The target was the UPF0122 protein KQ51_00102 from an unclassified Candidatus Izimaplasma, or possibly one domain of it.

Target sequence: MNILEKSIELISLYDLYQELLTDKQKSYFESYYYDDYSLQEISDNNNVSRNAVHDLLKRTAKKLNDLESALHLKEENKKRQIIISKIRDINDNEDITNLINELEKVE

Starting nanobody, numbered sequentially along the chain: EVQLVESGGGLVQAGESLRLSCAASGSISSFGLVGWYRQPPGKQREGVAAILRTGRELYAESVKGRFAISKANAKNTVYLQMNSLRPEDTAVYYCKVLSRGVFYWGQGTQVTVSS

Folding the sequences together gives this model.
């Protein structure tokens, strides 16, 4: 997995689990990944060392992976979407289509 | 439900340009990420470019400076401008979006670059 794909994967976990992170973890993660601030810029803005910023981002990435390893929400959503896709492929009933659409909203 | 339809693929000569389009059924402004992946012949699917909800653009090293991603929120469309194409850019290109931790994919459009 290249660097682009690793960033996208972390962002997908953040999209799912961000409310289980501290405000500081969210702030640094968004500054670094969404707003393209350097470690030095985040360090300067928060009056901490560059190593402290790096360490918090590393722990945040680990926490996101640990949350998925424990809760499996991304994995389960992926499995559910595969099944839904198979149902859509064989389905020609409008009422069933509407129920599938409702099911996807519940998730 | 997110449905994605790619278009704009084709056969071109090395050095030429193509512009890929991806039409989304939902509002692309609500997605955390929209982007492009490709699958070269006999290889695994790989990331090419993405644009985040903040407007930040991400690129694979192999395409930096040659490819440009953009989006038109009013048209619910994502674009990939591919310049200076090389034979190694030959692949099926897939549009991709992130919604609630899950990635949704289009069916793909073929790009073939002859030497």
């Amino acid at each position: 997995m290249n660097i682009l794909e690793k960033s996208i994967e972390l962002i997908s976990l953040y999209d799912l689990y961000q409310e289980l992170l501290t405000d500081k973890q969210k702030s640094y993660f968004e500054s670094y990944y969404y707003d393209d601030y350097s470690l030095q810029e985040i360090s300067d803005n928060n009056n901490v060392s560059r190593n402290a910023v790096h360490d918090l981002l590393k722990r945040t990435a680990k926490k996101l992976n640990d949350l998925e390893s424990a809760l499996h929400l991304k994995e389960e959503n992926k499995k559910r979407q595969i099944i839904i896709s198979k149902i859509r492929d064989i389905n020609d009933n409008e009422d069933i289509t509407n129920l599938i659409n409702e099911l996807e909203k519940v998730e | 439900e997110v449905q994605l339809v790619e278009s704009g693929g084709g056969l071109v000569q090395a050095g030429e340009s193509l512009r890929l389009s991806c039409a989304a059924s939902g509002s692309i402004s609500s997605f955390g990420l929209v982007g492009w992946y490709r699958q070269p012949p006999g290889k695994q699917r790989e990331g090419v470019a993405a644009i985040l909800r903040t407007g930040r653009e991400l690129y694979a090293e192999s395409v930096k400076g040659r490819f440009a991603i953009s989006k038109a929120n009013a048209k619910n469309t994502v674009y990939l401008q591919m310049n200076s194409l090389r034979p190694e850019d030959t692949a099926v290109y897939y549009c991709k979006v992130l919604s609630r931790g899950v990635f949704y994919w289009g069916q793909g459009t073929q790009v073939t670059v002859s030497s």

All structures and binding outcomes described here were predicted computationally, and none was measured.

Changing the nanobody's tyrosine 59 to serine was predicted to be damaging relative to the starting design, which served as the first reference. Tyr59, in CDR2, had only grazed the target's Leu4, yet the mutant could not be placed reliably on the target. So light a contact hardly explained the result, and the ring may instead have supported the nanobody's own structure.

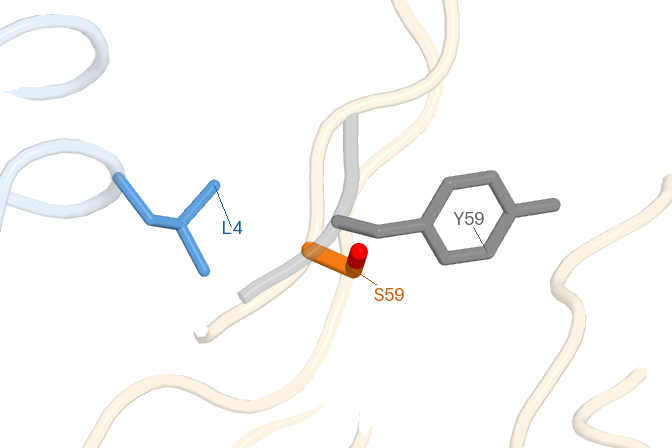
Tyrosine 59 to serine near target Leu4, with the old side chain in gray, the new one in orange and target residues in blue. Only one of the repeated predictions is pictured each time, with dashes for its possible hydrogen bonds; the discussion ignores those that don't recur across predictions.

The substitution of serine 99 to lysine, in CDR3, was predicted to be advantageous, and this mutant became the reference. Both side chains made only marginal contact with the target's Asp15. A positive charge near that acidic residue may have helped, but no salt bridge appeared, and the contacts left the gain unexplained.

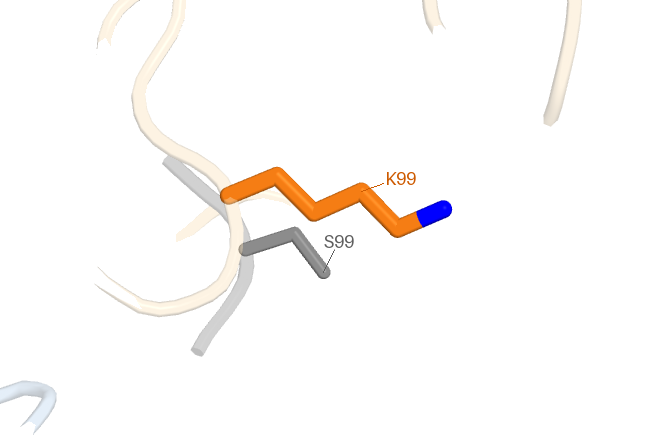
Serine 99 to lysine, with no target residue close enough to be drawn.

Tyrosine 104 to isoleucine, also in CDR3, was predicted to be tolerated, and the reference kept its tyrosine. The ring had brushed the target's Gln81, whereas isoleucine made no lasting contact. A backbone hydrogen bond between the nanobody's Glu1 and the target's Glu104 also disappeared. Neither interaction seemed to contribute much.

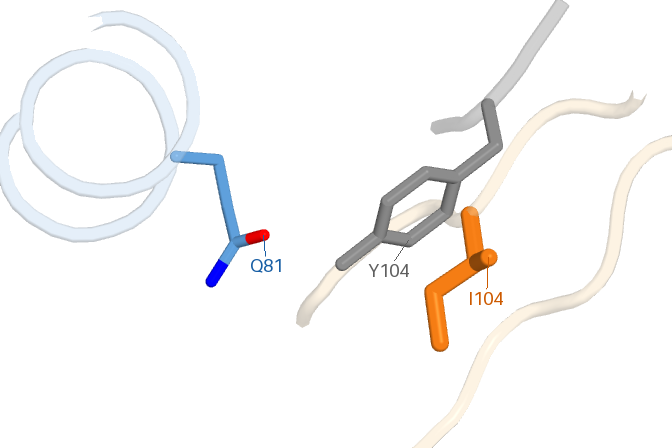
Tyrosine 104 to isoleucine beside target Gln81.

A mutant carrying valine 102 to leucine was predicted to be damaging and was set aside. Val102, in CDR3, had rested against the target's Asn77, and the longer leucine reached Gln81 as well. Both target residues are polar, so covering more of them with hydrocarbon may have cost more than the added contact returned.

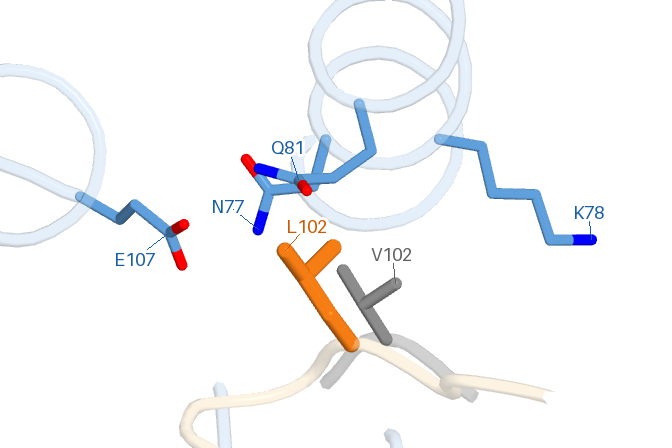
Valine 102 to leucine among target Asn77, Lys78, Gln81 and Glu107.

For leucine 98 to phenylalanine in CDR3, the predicted effect was damaging. Leu98 had lain against the target's helical residues Ile11, Ser12 and Asp15. Phenylalanine kept the polar neighbours but lost Ile11, the hydrophobic partner, which suggested that the flat ring fitted this spot less well. New contacts elsewhere, a backbone hydrogen bond from the nanobody's Gly47 to target Asn2 and packing of its Val102 against target Gln81, did not compensate. Leucine stayed.

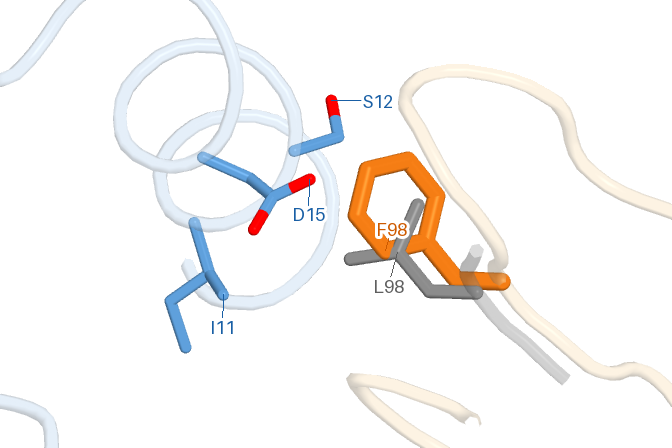
Leucine 98 to phenylalanine against target Ile11, Ser12 and Asp15.

Leucine 58 to tyrosine, in CDR2, was predicted to be damaging and was not kept. Either residue leaned on the target's Leu4. With tyrosine, however, the nanobody's framework lost its hold on the neighbouring target residue Glu5, as both the packing by Tyr37 and the backbone hydrogen bond from Gly47 vanished. The bulky ring may have nudged this end of the target helix away.

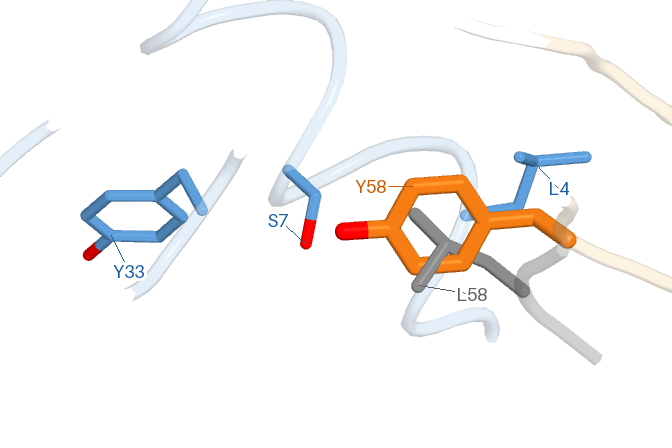
Leucine 58 to tyrosine near target Leu4, Ser7 and Tyr33.

Exchanging arginine 56 to tyrosine in CDR2 was predicted to be severely damaging, leaving the reference unchanged. Arg56 had hydrogen-bonded to the backbone of the target's Tyr32 and Tyr33, lain against Tyr33, Tyr34 and Asp36, and formed a salt bridge with Asp36 in the adjoining loop. The mutant had no dependable binding arrangement. Tyrosine offers a packing surface, but it lacks the charge and the spread of hydrogen-bond donors that probably anchored arginine here.

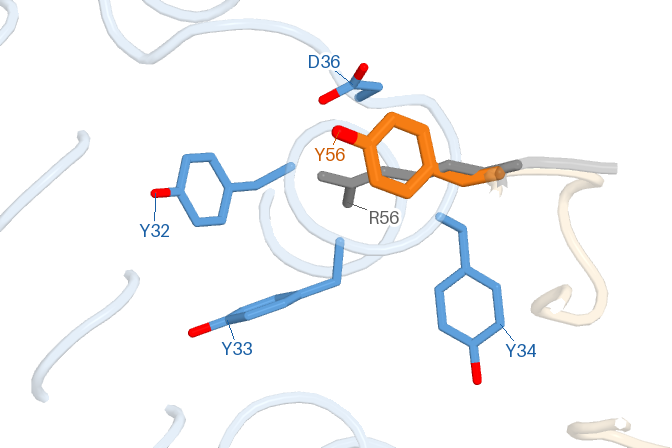
Arginine 56 to tyrosine, laid onto the reference pose, with target Tyr32, Tyr33, Tyr34 and Asp36.

Together, threonine 54 to serine and leucine 58 to tyrosine were predicted to be severely damaging, and neither was retained. Thr54, in CDR2, had hydrogen-bonded to the backbone of the target's Tyr34 and nestled against that residue, while Leu58 had met Leu4. The modelled position of the mutant was uncertain. Since Tyr58 alone had done less harm, the serine probably added to the loss, perhaps because it keeps threonine's hydroxyl but lacks the methyl group.

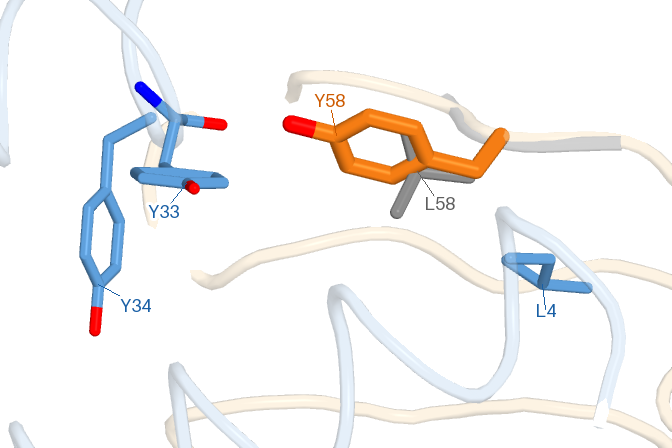
Leucine 58 to tyrosine in the double mutant, laid onto the reference pose, with target Leu4, Tyr33 and Tyr34.

The pairing of leucine 58 to isoleucine with tyrosine 104 to aspartate was predicted to be damaging and was dropped. Ile58 still met the target's Leu4, while Asp104 gave up the tyrosine's faint contact with target Gln81. Branching close to the backbone at position 58, or a new negative charge facing an acidic target, could have been responsible. The two effects could not be separated.

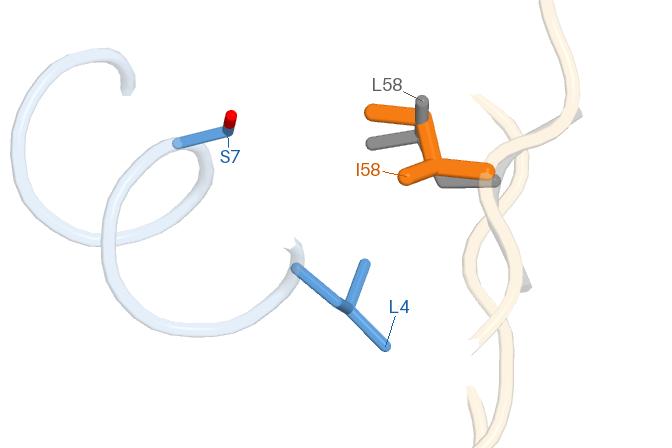
Leucine 58 to isoleucine near target Leu4 and Ser7.

With arginine 56 to glutamine, the prediction was for a severely damaging change, so arginine remained. No trustworthy complex emerged to replace the arginine's network with the target's Tyr32, Tyr33, Tyr34 and Asp36. Glutamine can donate hydrogen bonds, but it is shorter and neutral. Taken with the tyrosine mutant, this suggested that the site needed arginine's reach and charge, and that polarity alone was insufficient.

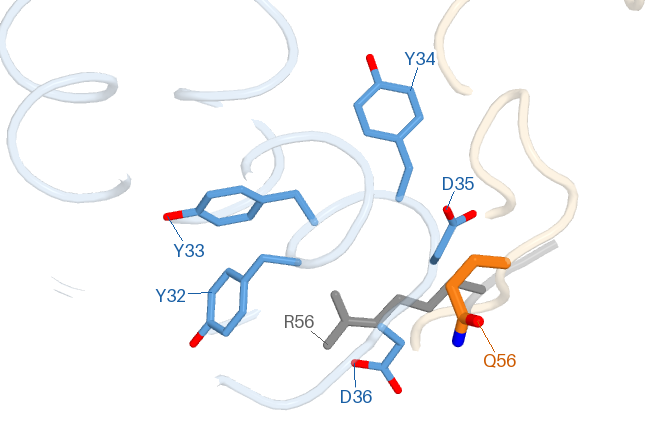
Arginine 56 to glutamine beside the target stretch from Tyr32 to Asp36.

Leucine 98 to isoleucine, combined with glycine 101 to histidine, was predicted to be severely damaging and was not carried forward. In the reference CDR3, Leu98 had covered the target's Ile11, Ser12 and Asp15, and the backbone of Gly101 had hydrogen-bonded to Asp15. The mutant's placement was unreliable. Isoleucine may have altered the packing, or histidine may have crowded a loop shaped around glycine, but neither substitution was tested alone.

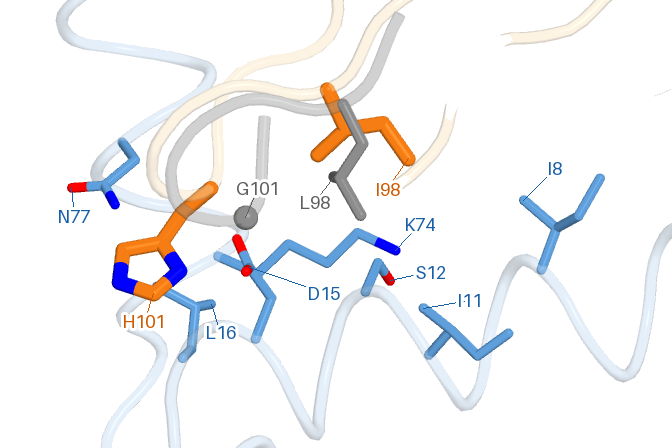
Glycine 101 to histidine and leucine 98 to isoleucine, laid onto the reference pose, with target residues including Ile11, Ser12, Asp15 and Asn77.

The double substitution of leucine 58 to methionine and valine 102 to serine was predicted to be strongly advantageous, and both entered the reference. Met58 maintained the contact with the target's Leu4. Ser102 exchanged valine's packing against target Asn77 for glancing contacts with Asn77, Gln81 and Glu107, and the nanobody's Phe103 newly settled against target Lys74. Flexible, unbranched methionine may have adapted better to Leu4, and a small polar residue at 102 would fit with the earlier cost of leucine there. The credit nevertheless belonged to the pair.

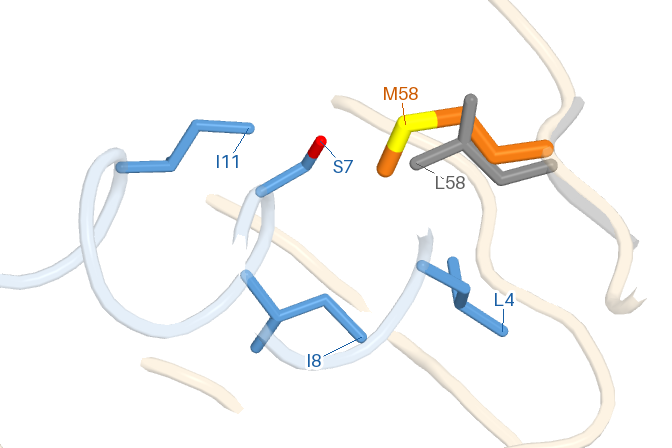
Leucine 58 to methionine near target Leu4, Ser7, Ile8 and Ile11.

Arginine 53 to isoleucine and glycine 101 to valine were jointly predicted to be damaging, and the reference stood. In CDR2, Ile53 lost the arginine's salt bridge to the target's Glu30 and its packing against Tyr34. In CDR3, Val101 reached target Leu16 and Asn77, but the glycine's backbone hydrogen bond to Asp15 was gone. The nanobody's Arg100 also lost its backbone bond to Asp15, and its Leu98 came away from Ile11 and Asp15. This pattern suggested that a side chain at 101 displaced the loop, although Ile53 may have contributed to the outcome.

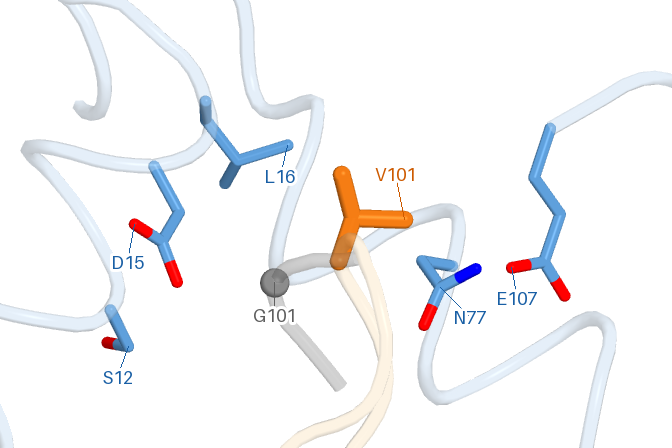
Glycine 101 to valine among target Ser12, Asp15, Leu16, Asn77 and Glu107.

On its own, arginine 53 to tryptophan was predicted to be tolerated, and it was not adopted. Tryptophan preserved the contact with the target's Tyr34 while giving up the salt bridge to Glu30. Either that charge pair was worth little, or the broad indole ring made up for it against Tyr34.

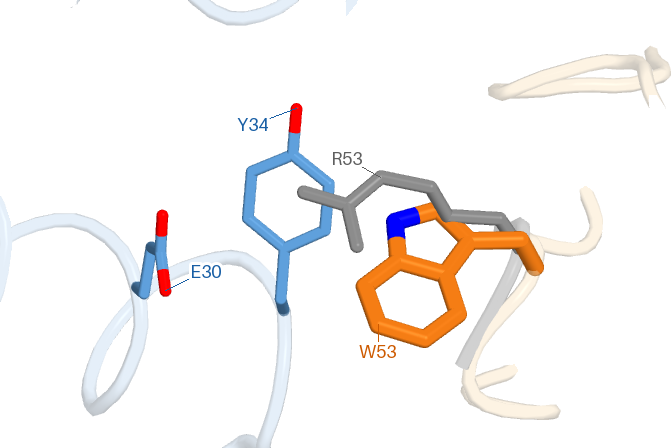
Arginine 53 to tryptophan beside target Glu30 and Tyr34.

Converting methionine 58 to valine was predicted to be severely damaging, and methionine was retained. Met58 had rested on the target's Leu4, whereas the valine mutant found no convincing position on the target. Valine is short and branches next to the backbone, so it may have been unable to reach Leu4. With the tyrosine result, this implied that shape mattered here as well as hydrophobicity.

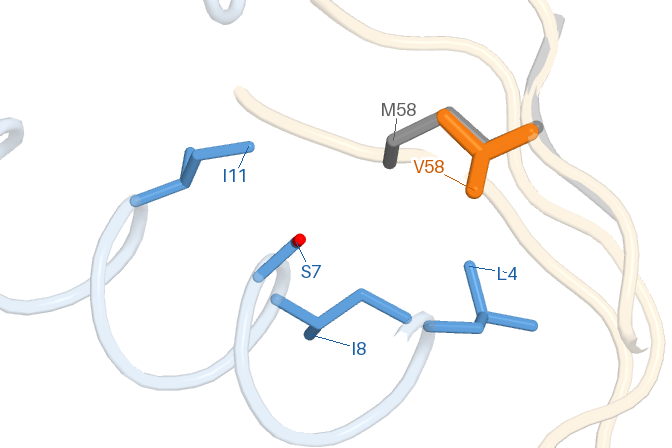
Methionine 58 to valine, laid onto the reference pose, with target Leu4, Ser7, Ile8 and Ile11.

A mutant with arginine 53 to alanine and threonine 54 to aspartate was predicted to be severely damaging and was discarded. Both original residues had lain against the target's Tyr34, with Arg53 also pairing with Glu30 and Thr54 bonding to the Tyr34 backbone. The mutant could not be docked with any certainty. The substitutions removed packing surface and put a negative charge near the target's Glu30 and Asp35, and either change could have accounted for the loss.

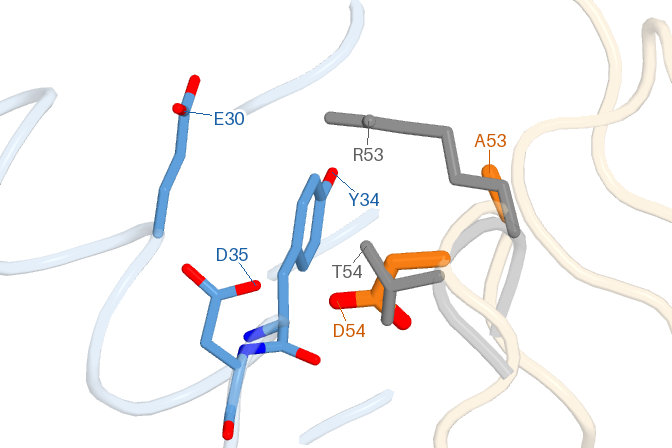
Threonine 54 to aspartate and arginine 53 to alanine near target Glu30, Tyr34 and Asp35.

Introducing alanine 50 to phenylalanine alongside threonine 54 to tyrosine, both in CDR2, was predicted to be severely damaging, and neither was kept. Phe50 extended alanine's contact with the target's Ile8 to include Leu4. Tyr54 still touched target Tyr34 but lost the hydrogen bond to its backbone. Elsewhere, the nanobody's Tyr37 parted from target Ile8 and its Arg56 from target Tyr33. The larger rings probably held the surfaces apart, though the share of each was unknown.

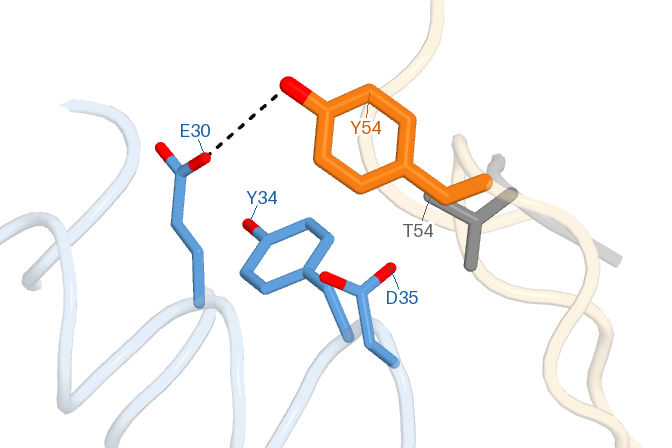
Threonine 54 to tyrosine near target Glu30, Tyr34 and Asp35.

Glycine 32 to threonine, in CDR1, was predicted to be advantageous and became part of the reference. Glycine had made no persistent contact, whereas Thr32 hydrogen-bonded to the target's Asp15 and fitted against both Asp15 and Tyr34. A compact side chain with a hydroxyl and a methyl group appeared to suit this gap between an acid and an aromatic ring. The gain came despite the loss of packing between the nanobody's Leu52 and target Ile11, and of the salt bridge between its Arg53 and target Glu30.

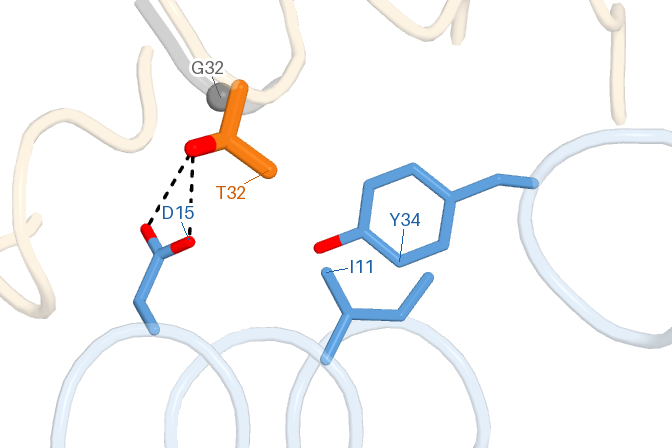
Glycine 32 to threonine among target Ile11, Asp15 and Tyr34.

The best design overall carried glycine 32 to threonine, leucine 58 to methionine, serine 99 to lysine and valine 102 to serine. It was predicted to bind far better than the starting nanobody, with a confidently modelled interface.

Final sequence: EVQLVESGGGLVQAGESLRLSCAASGSISSFTLVGWYRQPPGKQREGVAAILRTGREMYAESVKGRFAISKANAKNTVYLQMNSLRPEDTAVYYCKVLKRGSFYWGQGTQVTVSS

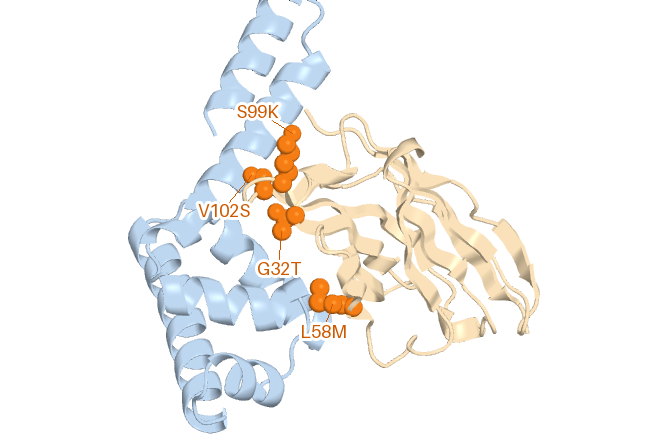
The whole final complex, with the target in pale blue, the nanobody in pale orange and the side chains that differ from the start as orange spheres.

Overall, the predictions favored a binder that held both the target's helix from Leu4 to Asp15 and its stretch from Tyr32 to Asp36. Along the helix, they favored well-fitted hydrophobic side chains, with Met58 against target Leu4, Leu98 against Ile11, and Leu33, Tyr37, Ala50 and Phe103 around Ile8. The target's Asp15 called for hydrogen-bond donors, supplied by Thr32 and the backbones of Arg100 and Gly101. Lysine was preferred to serine at nearby position 99, for reasons the contacts did not show.

At the second patch, the predictions favored the long, positively charged Arg56, which engaged the target's backbone and Asp36, and the small Thr54 against target Tyr34. Position 53 accepted either arginine or tryptophan, and its salt bridge appeared dispensable. Position 102, facing polar target residues, seemed best kept small, while position 104 tolerated isoleucine.

The predictions argued against replacing Arg56, placing aromatic rings at 58 or 98, shortening 58 to valine, lengthening 102 to leucine or reducing Tyr59 to serine. On the weaker evidence of double mutants, they also disfavored a side chain at 101, extra bulk at 50, any of the tested replacements for Thr54, and new acidic residues facing this target.